Minibinder mutants against a pyroglutamyl-peptidase

The target was pyroglutamyl-peptidase from Cyanophyceae.

Target sequence: MSLLLSSFDIWKPHHRSNSSDDLLAQLQHQGGLPEASLLLRQLPVNTQQASDLLLDTIRQVQPRWVVLAGMAEGRSRLTVERRAVQGLRSYCTPIDVWDLVAGLPHTDVSYHAGRFVCNATYYRVLSAIAAANLPTQAVFLHVPTSEEPAWPAIVEEAQQVLQRLVSWTPTVYPLASERFNDFAVASG

Starting minibinder sequence: SRMRRAITYIMDAVYEGLAAVEKVAEKFLKTATPDEKKAIEKMLEAAKEDLKDGDVEKIDFNKLLQKLKKIVEEYEEEQAKKKAQ

All structures and changes in binding described here were predicted computationally, and none was observed in an experiment.

1. Y9W+K27N was predicted to be tolerated, ranking about level with the starting design, which remained the incumbent. Binder Y9, in helix 1, had lain against target L175, A176 and R179 and hydrogen-bonded to the backbone of the first two. The tryptophan rested on target F183 instead. In helix 2, binder K27 had formed a salt bridge with target D182, whereas the neutral asparagine only grazed nearby residues. Either the old contacts mattered little or the new aromatic packing made up for them.

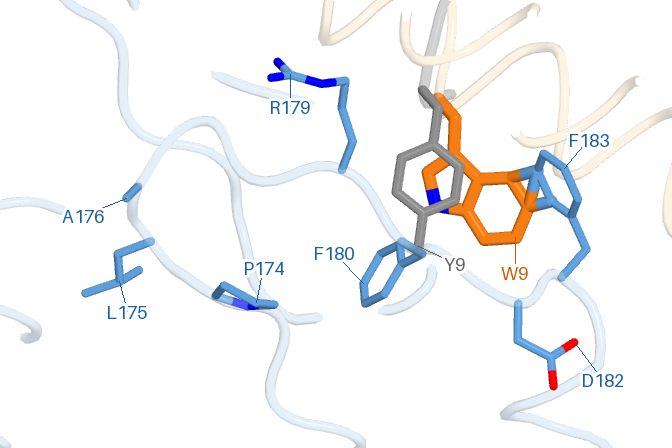
Binder Y9W near target L175, A176, R179 and F183, with the old side chain gray, the new one orange and target residues blue. These views use one predicted model apiece and draw its polar contacts as dashes; the text goes by what most predictions agree on, which may be fewer bonds.

2. N62L+K69H was predicted to be damaging and was dropped. In helix 4 of the incumbent, N62 hydrogen-bonded to target S110 and the backbone of Y111. Binder K69 lay against target W98 and paired with D108, despite the like charge of R77 nearby. The mutant could not be placed reliably on the target. A leucine side chain cannot form hydrogen bonds, and histidine is shorter than lysine and mostly uncharged, so either replacement could have removed a useful polar contact.

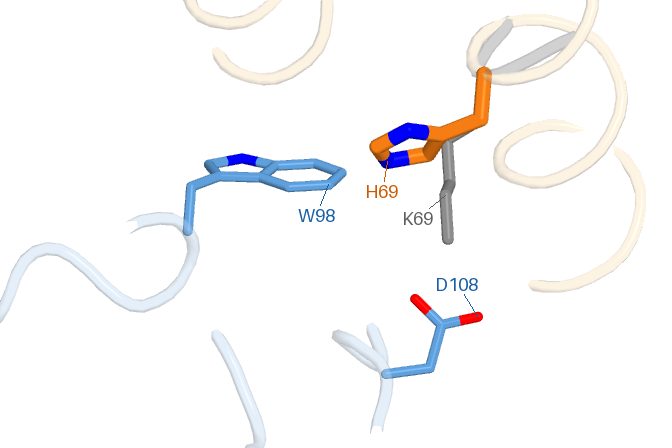
Binder K69H, laid onto the earlier design's pose, beside target W98 and D108.

3. For R5K+D12L the predicted effect was damaging, and the incumbent stood. In helix 1, binder R5 had formed a salt bridge with target D96 and touched Y173, while binder D12 had paired with target R82 and hydrogen-bonded to Y111. No dependable arrangement emerged for the mutant. Lysine keeps a positive charge, but leucine offers an arginine no countercharge, which made D12L the likelier cause, although it was not tested alone.

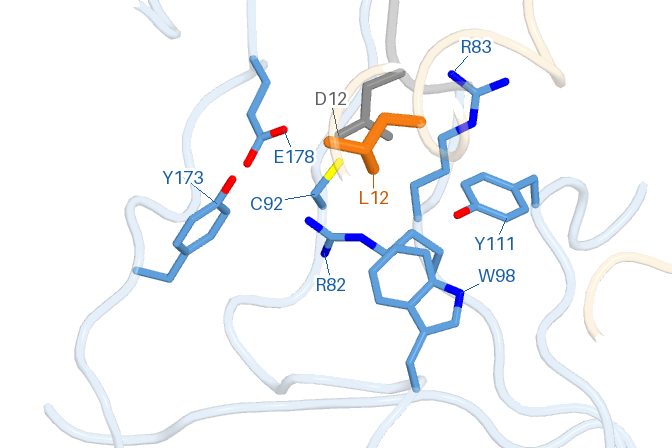
Binder D12L among target residues including R82, R83, W98 and Y111.

4. I10R+E16W was computed to be damaging and was not kept. Binder I10 had made no steady contact with the target, and E16, also in helix 1, had only brushed target F183 and V185. The mutant's position on the target was uncertain, and the sparse old contacts did not explain the result.

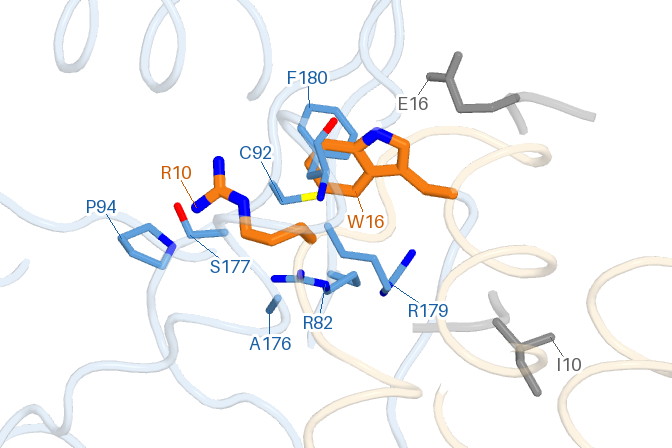
Binder I10R+E16W, superimposed on the earlier pose, with target R82, P94, R179 and F180.

5. I7L+Y15G was predicted to be advantageous and became the incumbent. Binder L7 lay against target W98, as the isoleucine had. Farther along helix 1, Y15 had rested on target R83, V85 and L88 and hydrogen-bonded to the backbone of G87, and glycine kept none of this. The binder shifted, bringing its loop residue E57 against target L88, while binder R5 lost target D96 and binder Y9 lost its hydrogen bond to target L175. Leucine may have fitted the tryptophan better, or removing the tyrosine may have let the binder settle differently.

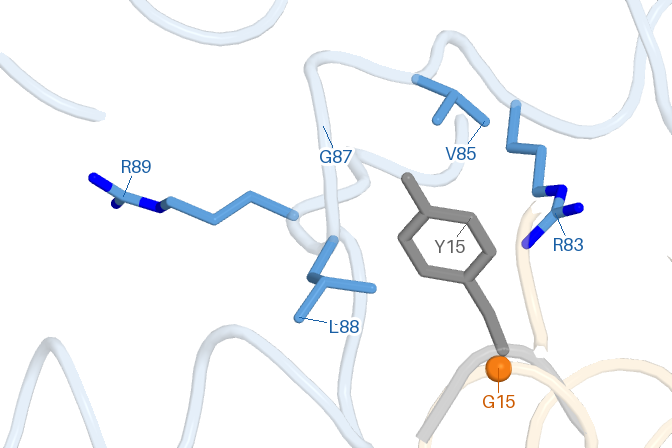
Binder Y15G beside target R83, V85, G87 and L88.

6. E16S+L65I was predicted to be severely damaging relative to the new incumbent. There, binder E16 touched target F180, and binder L65, in helix 4, sat on a hydrophobic patch formed by target W98, V109 and Y111. The mutant had no well-defined binding mode and was discarded. Isoleucine branches next to the backbone and may have fitted this patch poorly, but the serine could also have contributed.

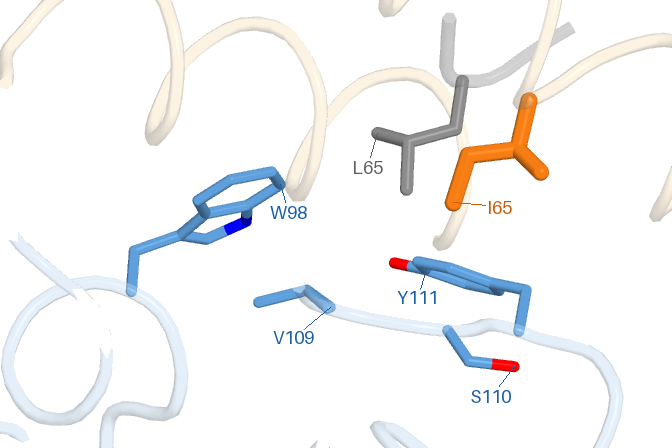
Binder L65I with target W98, V109, S110 and Y111.

7. E16L+L65D, at the same positions, was also strongly damaging in the prediction and was set aside. The model gave no trustworthy complex from which to read new contacts. Aspartate at binder position 65 would press a charge against target W98, V109 and Y111, and the cost of stripping water from it was a plausible explanation. Any effect of binder L16 near target F180 could not be separated from this.

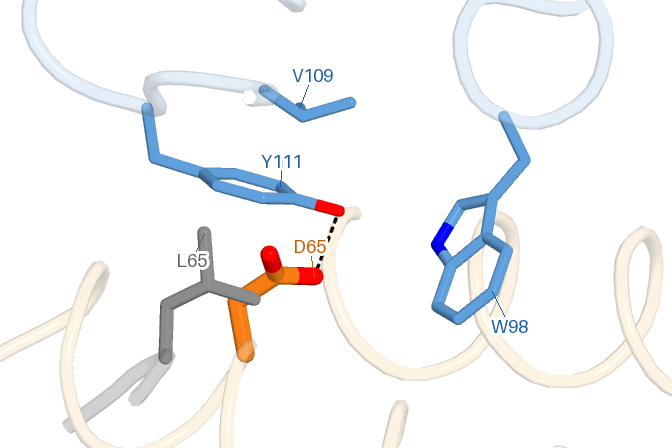
Binder L65D with target W98, V109 and Y111.

8. A13I+V24A was predicted to be tolerated, with no clear gain, so the incumbent was retained. Neither binder position, in helices 1 and 2 respectively, held a steady target contact before or after. The binder moved so that its Y9 met target F180 and its F28 met target F183, but this added aromatic packing came with no improvement in rank.

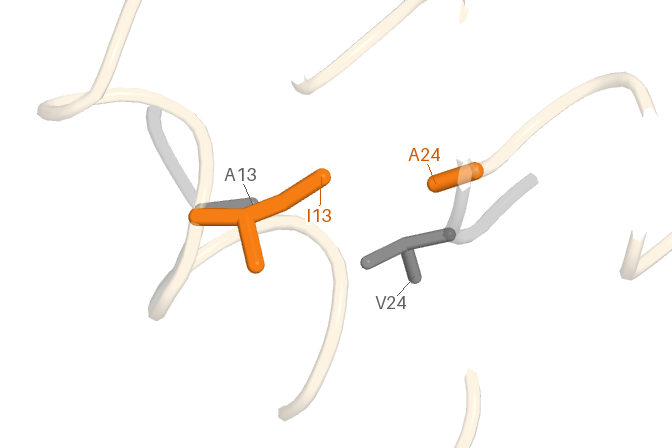
Binder A13I+V24A, with the old binder laid onto the new pose and no target residue close enough to be drawn.

9. Y9Q+M11I came out as damaging in the prediction and was not carried forward. In the incumbent, Y9 only skimmed target E178 and R179, whereas binder M11 lay against target Y111. Where the mutant would sit remained unclear. A flexible methionine can mould itself to an aromatic ring more easily than the shorter, branched isoleucine, so M11I was a reasonable suspect, though not an isolated one.

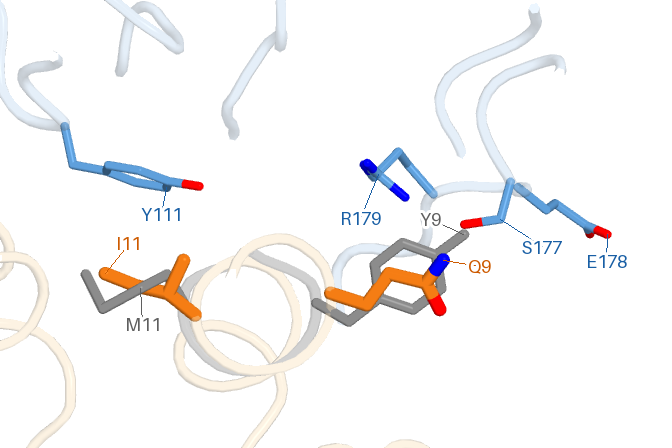
Binder Y9Q+M11I near target Y111, E178 and R179.

10. M11V+D12E was predicted to be highly damaging, leaving the incumbent in place. Binder M11 and D12 had both engaged target Y111, and D12 had also formed the salt bridge with target R82. No reliable fit was found for the mutant. Valine may have been too short to reach the ring, and glutamate, although still acidic, may have carried its charge beyond the best position for the arginine.

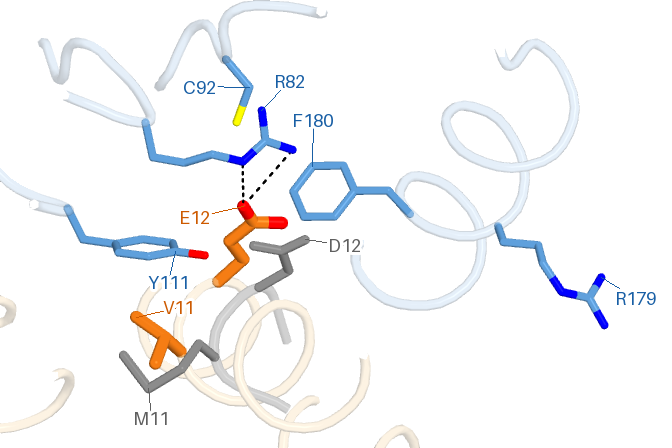
Binder M11V+D12E near target R82, C92 and Y111.

11. With M11Q+E16L, the prediction was again severely damaging, and the mutant was rejected. Binder M11 had rested on target Y111 and binder E16 on target F180, but the new complex was too uncertain to interpret. Glutamine has roughly the reach of methionine with a polar tip, so length alone may not have sufficed beside the tyrosine. E16L had also appeared in the strongly damaging mutant 7, however, and could have been responsible.

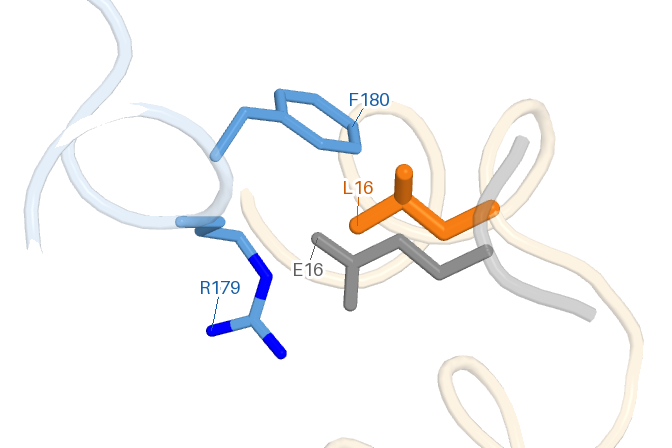
Binder E16L, laid onto the earlier pose, beside target R179 and F180.

12. E16I+L65F was predicted to be damaging and did not displace the incumbent. The model could not settle on a placement, so the fate of the old contacts, binder E16 with target F180 and binder L65 with target W98, V109 and Y111, was unknown. Phenylalanine preserved hydrophobic character, but its ring may have been too bulky for that patch. The accompanying replacement at position 16 again prevented a firm assignment.

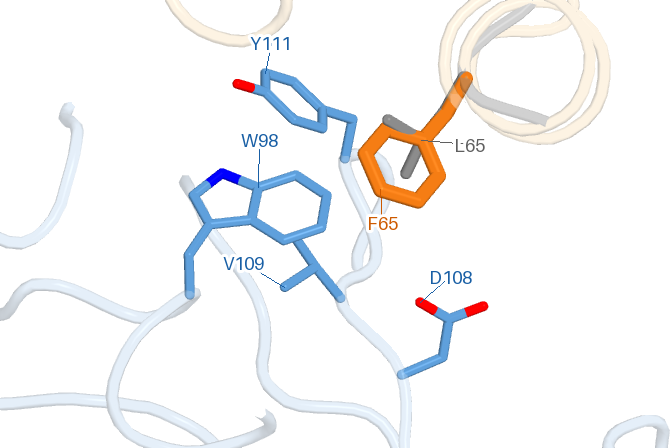
Binder L65F, superimposed on the earlier pose, with target W98, D108, V109 and Y111.

13. F61E+L65A was predicted to be strongly advantageous and became the incumbent. In helix 4, binder F61 had leaned on target R83. The glutamate formed a salt bridge with that arginine and also lay against target Y111. Binder A65 still touched target W98 and Y111, though no longer V109. As the binder shifted, the backbone of its S1 hydrogen-bonded to target D99, and its R4 rested on D99 and bonded to the backbone of W98. Hydrogen bonds from binder T8 to target W98 and from binder D12 to target Y111 disappeared, as did the contact of binder E57 with target L88. Charge pairing and a smaller side chain at the aromatic patch may together have seated the helix better, but neither replacement could be credited alone.

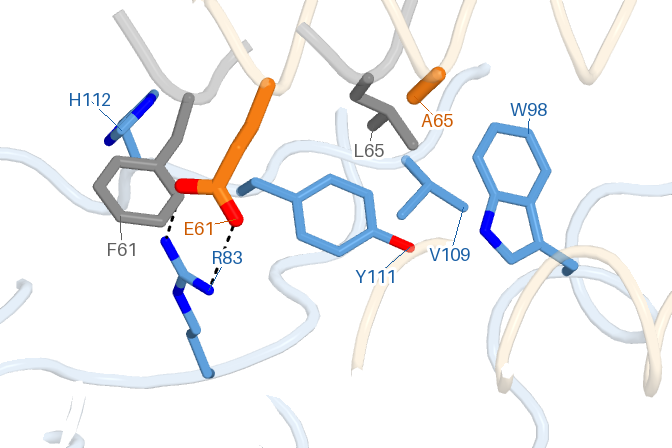
Binder F61E+L65A with target R83, W98, V109 and Y111.

14. E16G+F28Y was advantageous by prediction and took over as the incumbent. In the preceding pose, binder E16 had lain along A186 and S187 at the target's C-terminus and hydrogen-bonded to the backbone of S187 and G188. Glycine made no steady contact, and binder position 28, in helix 2, made none with either ring. The binder shifted again, but the contacts did not account for the gain.

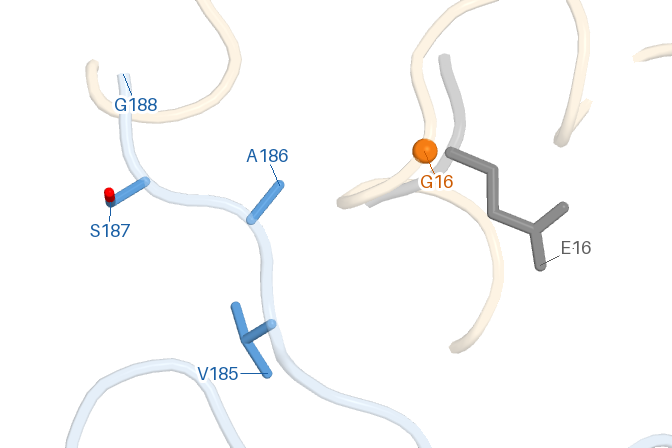
Binder E16G beside target V185, A186, S187 and G188.

15. G15A+E57N was predicted to be tolerated but essentially neutral, and the incumbent was unchanged. Binder A15 just reached target A184, where the glycine had held no steady contact. Loop position 57 of the binder had no lasting target partner as either glutamate or asparagine. Although the pose moved, both sites appeared peripheral in this background.

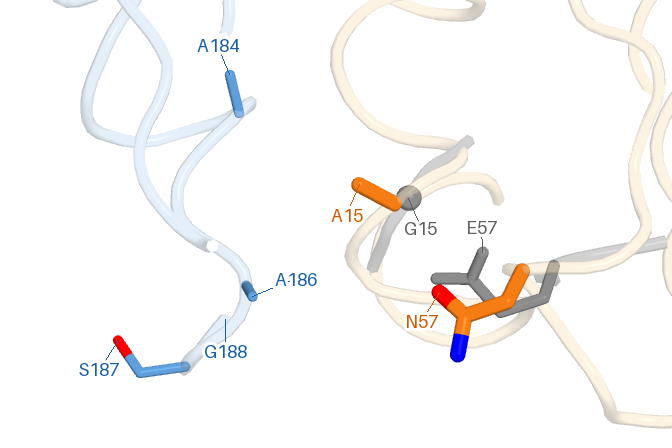
Binder G15A+E57N with target A184, A186, S187 and G188.

16. T8I+N62T was computed to be very damaging and was discarded. Binder T8 had made only glancing contact with target R82 and W98, while binder N62 had hydrogen-bonded to the backbone of target Y111. The mutant could not be positioned with confidence. Threonine may have been too short to keep that bond, consistent with the setback when leucine occupied position 62 in mutant 2. A larger, nonpolar binder I8 near target R82 was another possible cause.

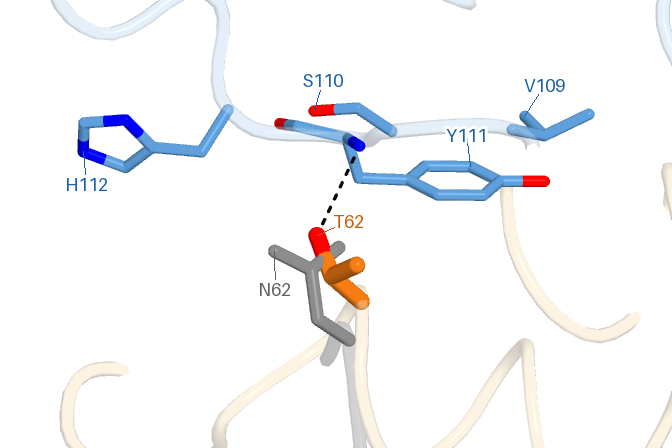
Binder N62T beside target V109, S110, Y111 and H112.

17. S1K+R5K was predicted to be damaging, so the incumbent stayed. The backbone of binder S1 had hydrogen-bonded to target D99, which the lysine hardly touched, and binder R4 also stopped resting on D99. Binder position 5 exchanged a faint contact with target V172 for a faint one with D96. Neither lysine formed a salt bridge with these acids, and the loss probably reflected a looser fit of the binder's N-terminus around target D99.

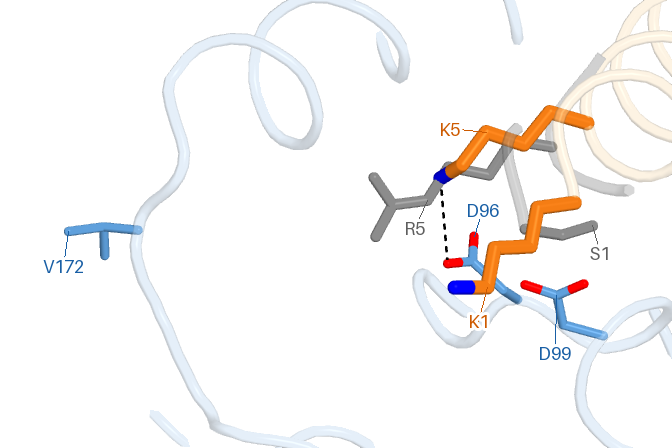
Binder S1K+R5K near target D96, D99 and V172.

18. The predicted effect of Y28D+E61Q was severely damaging, and the mutant was not kept. Binder Y28 had no steady target contact, whereas binder E61 paired with target R83 and lay against Y111. No credible complex was obtained. Glutamine keeps the shape of glutamate without its charge, which pointed to the salt bridge, although aspartate at position 28 might also have destabilized the binder's helix 2.

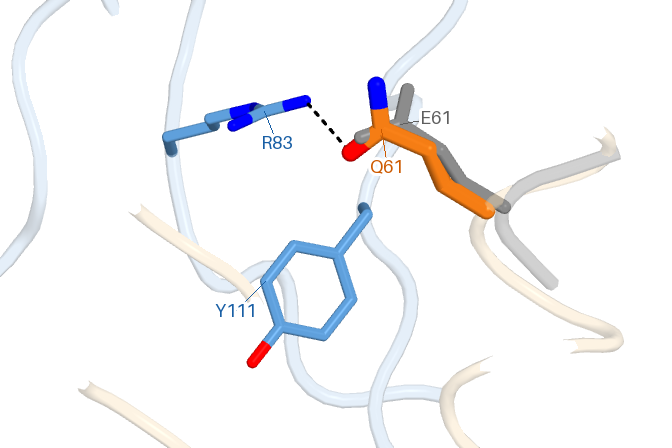
Binder E61Q with target R83 and Y111.

The best design overall was mutant 14, which carried I7L+Y15G+E16G+F28Y+F61E+L65A. It was predicted to bind far better than the starting design, and its interface was modelled with confidence.

Final minibinder sequence: SRMRRALTYIMDAVGGGLAAVEKVAEKYLKTATPDEKKAIEKMLEAAKEDLKDGDVEKIDENKLAQKLKKIVEEYEEEQAKKKAQ

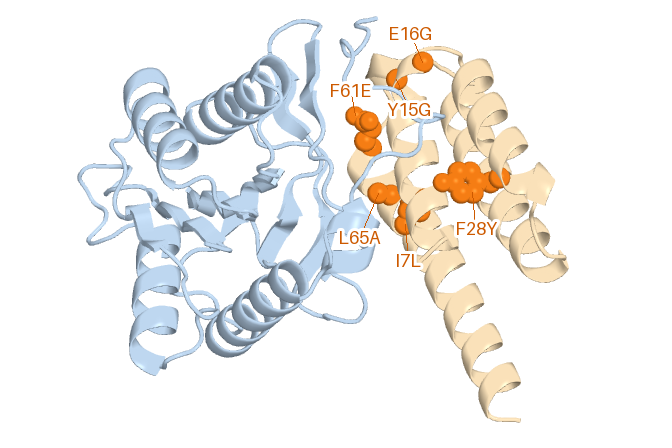
The whole final complex, with the target pale blue, the binder pale orange and side chains that differ from the start as orange spheres.

The predictions favored a binder that covered target W98 and Y111 with nonpolar side chains from helices 1 and 4. Binder L7 lay on the tryptophan, the flexible M11 on the tyrosine, and the small A65 on both. Around this patch they favored complementary charges: binder D12 and E61 facing target R82 and R83, and binder K69 reaching past target W98 to D108. Hydrogen bonds completed the site, joining binder N62 to the backbone of target Y111, binder Q66 to target D108, binder R4 to the backbone of target W98, and the backbone of binder S1 to target D99. Contacts with the target's C-terminal stretch appeared dispensable, and glycine sufficed at binder positions 15 and 16.

The predictions disfavored mutants with branched or polar side chains at binder position 11, leucine or the longer glutamate at 12, a neutral residue at 61, leucine or threonine at 62, and isoleucine, phenylalanine or aspartate at 65. The same held for histidine at 69 and for lysines at 1 and 5. Every replacement was made alongside another, so these preferences for individual positions remained inferences.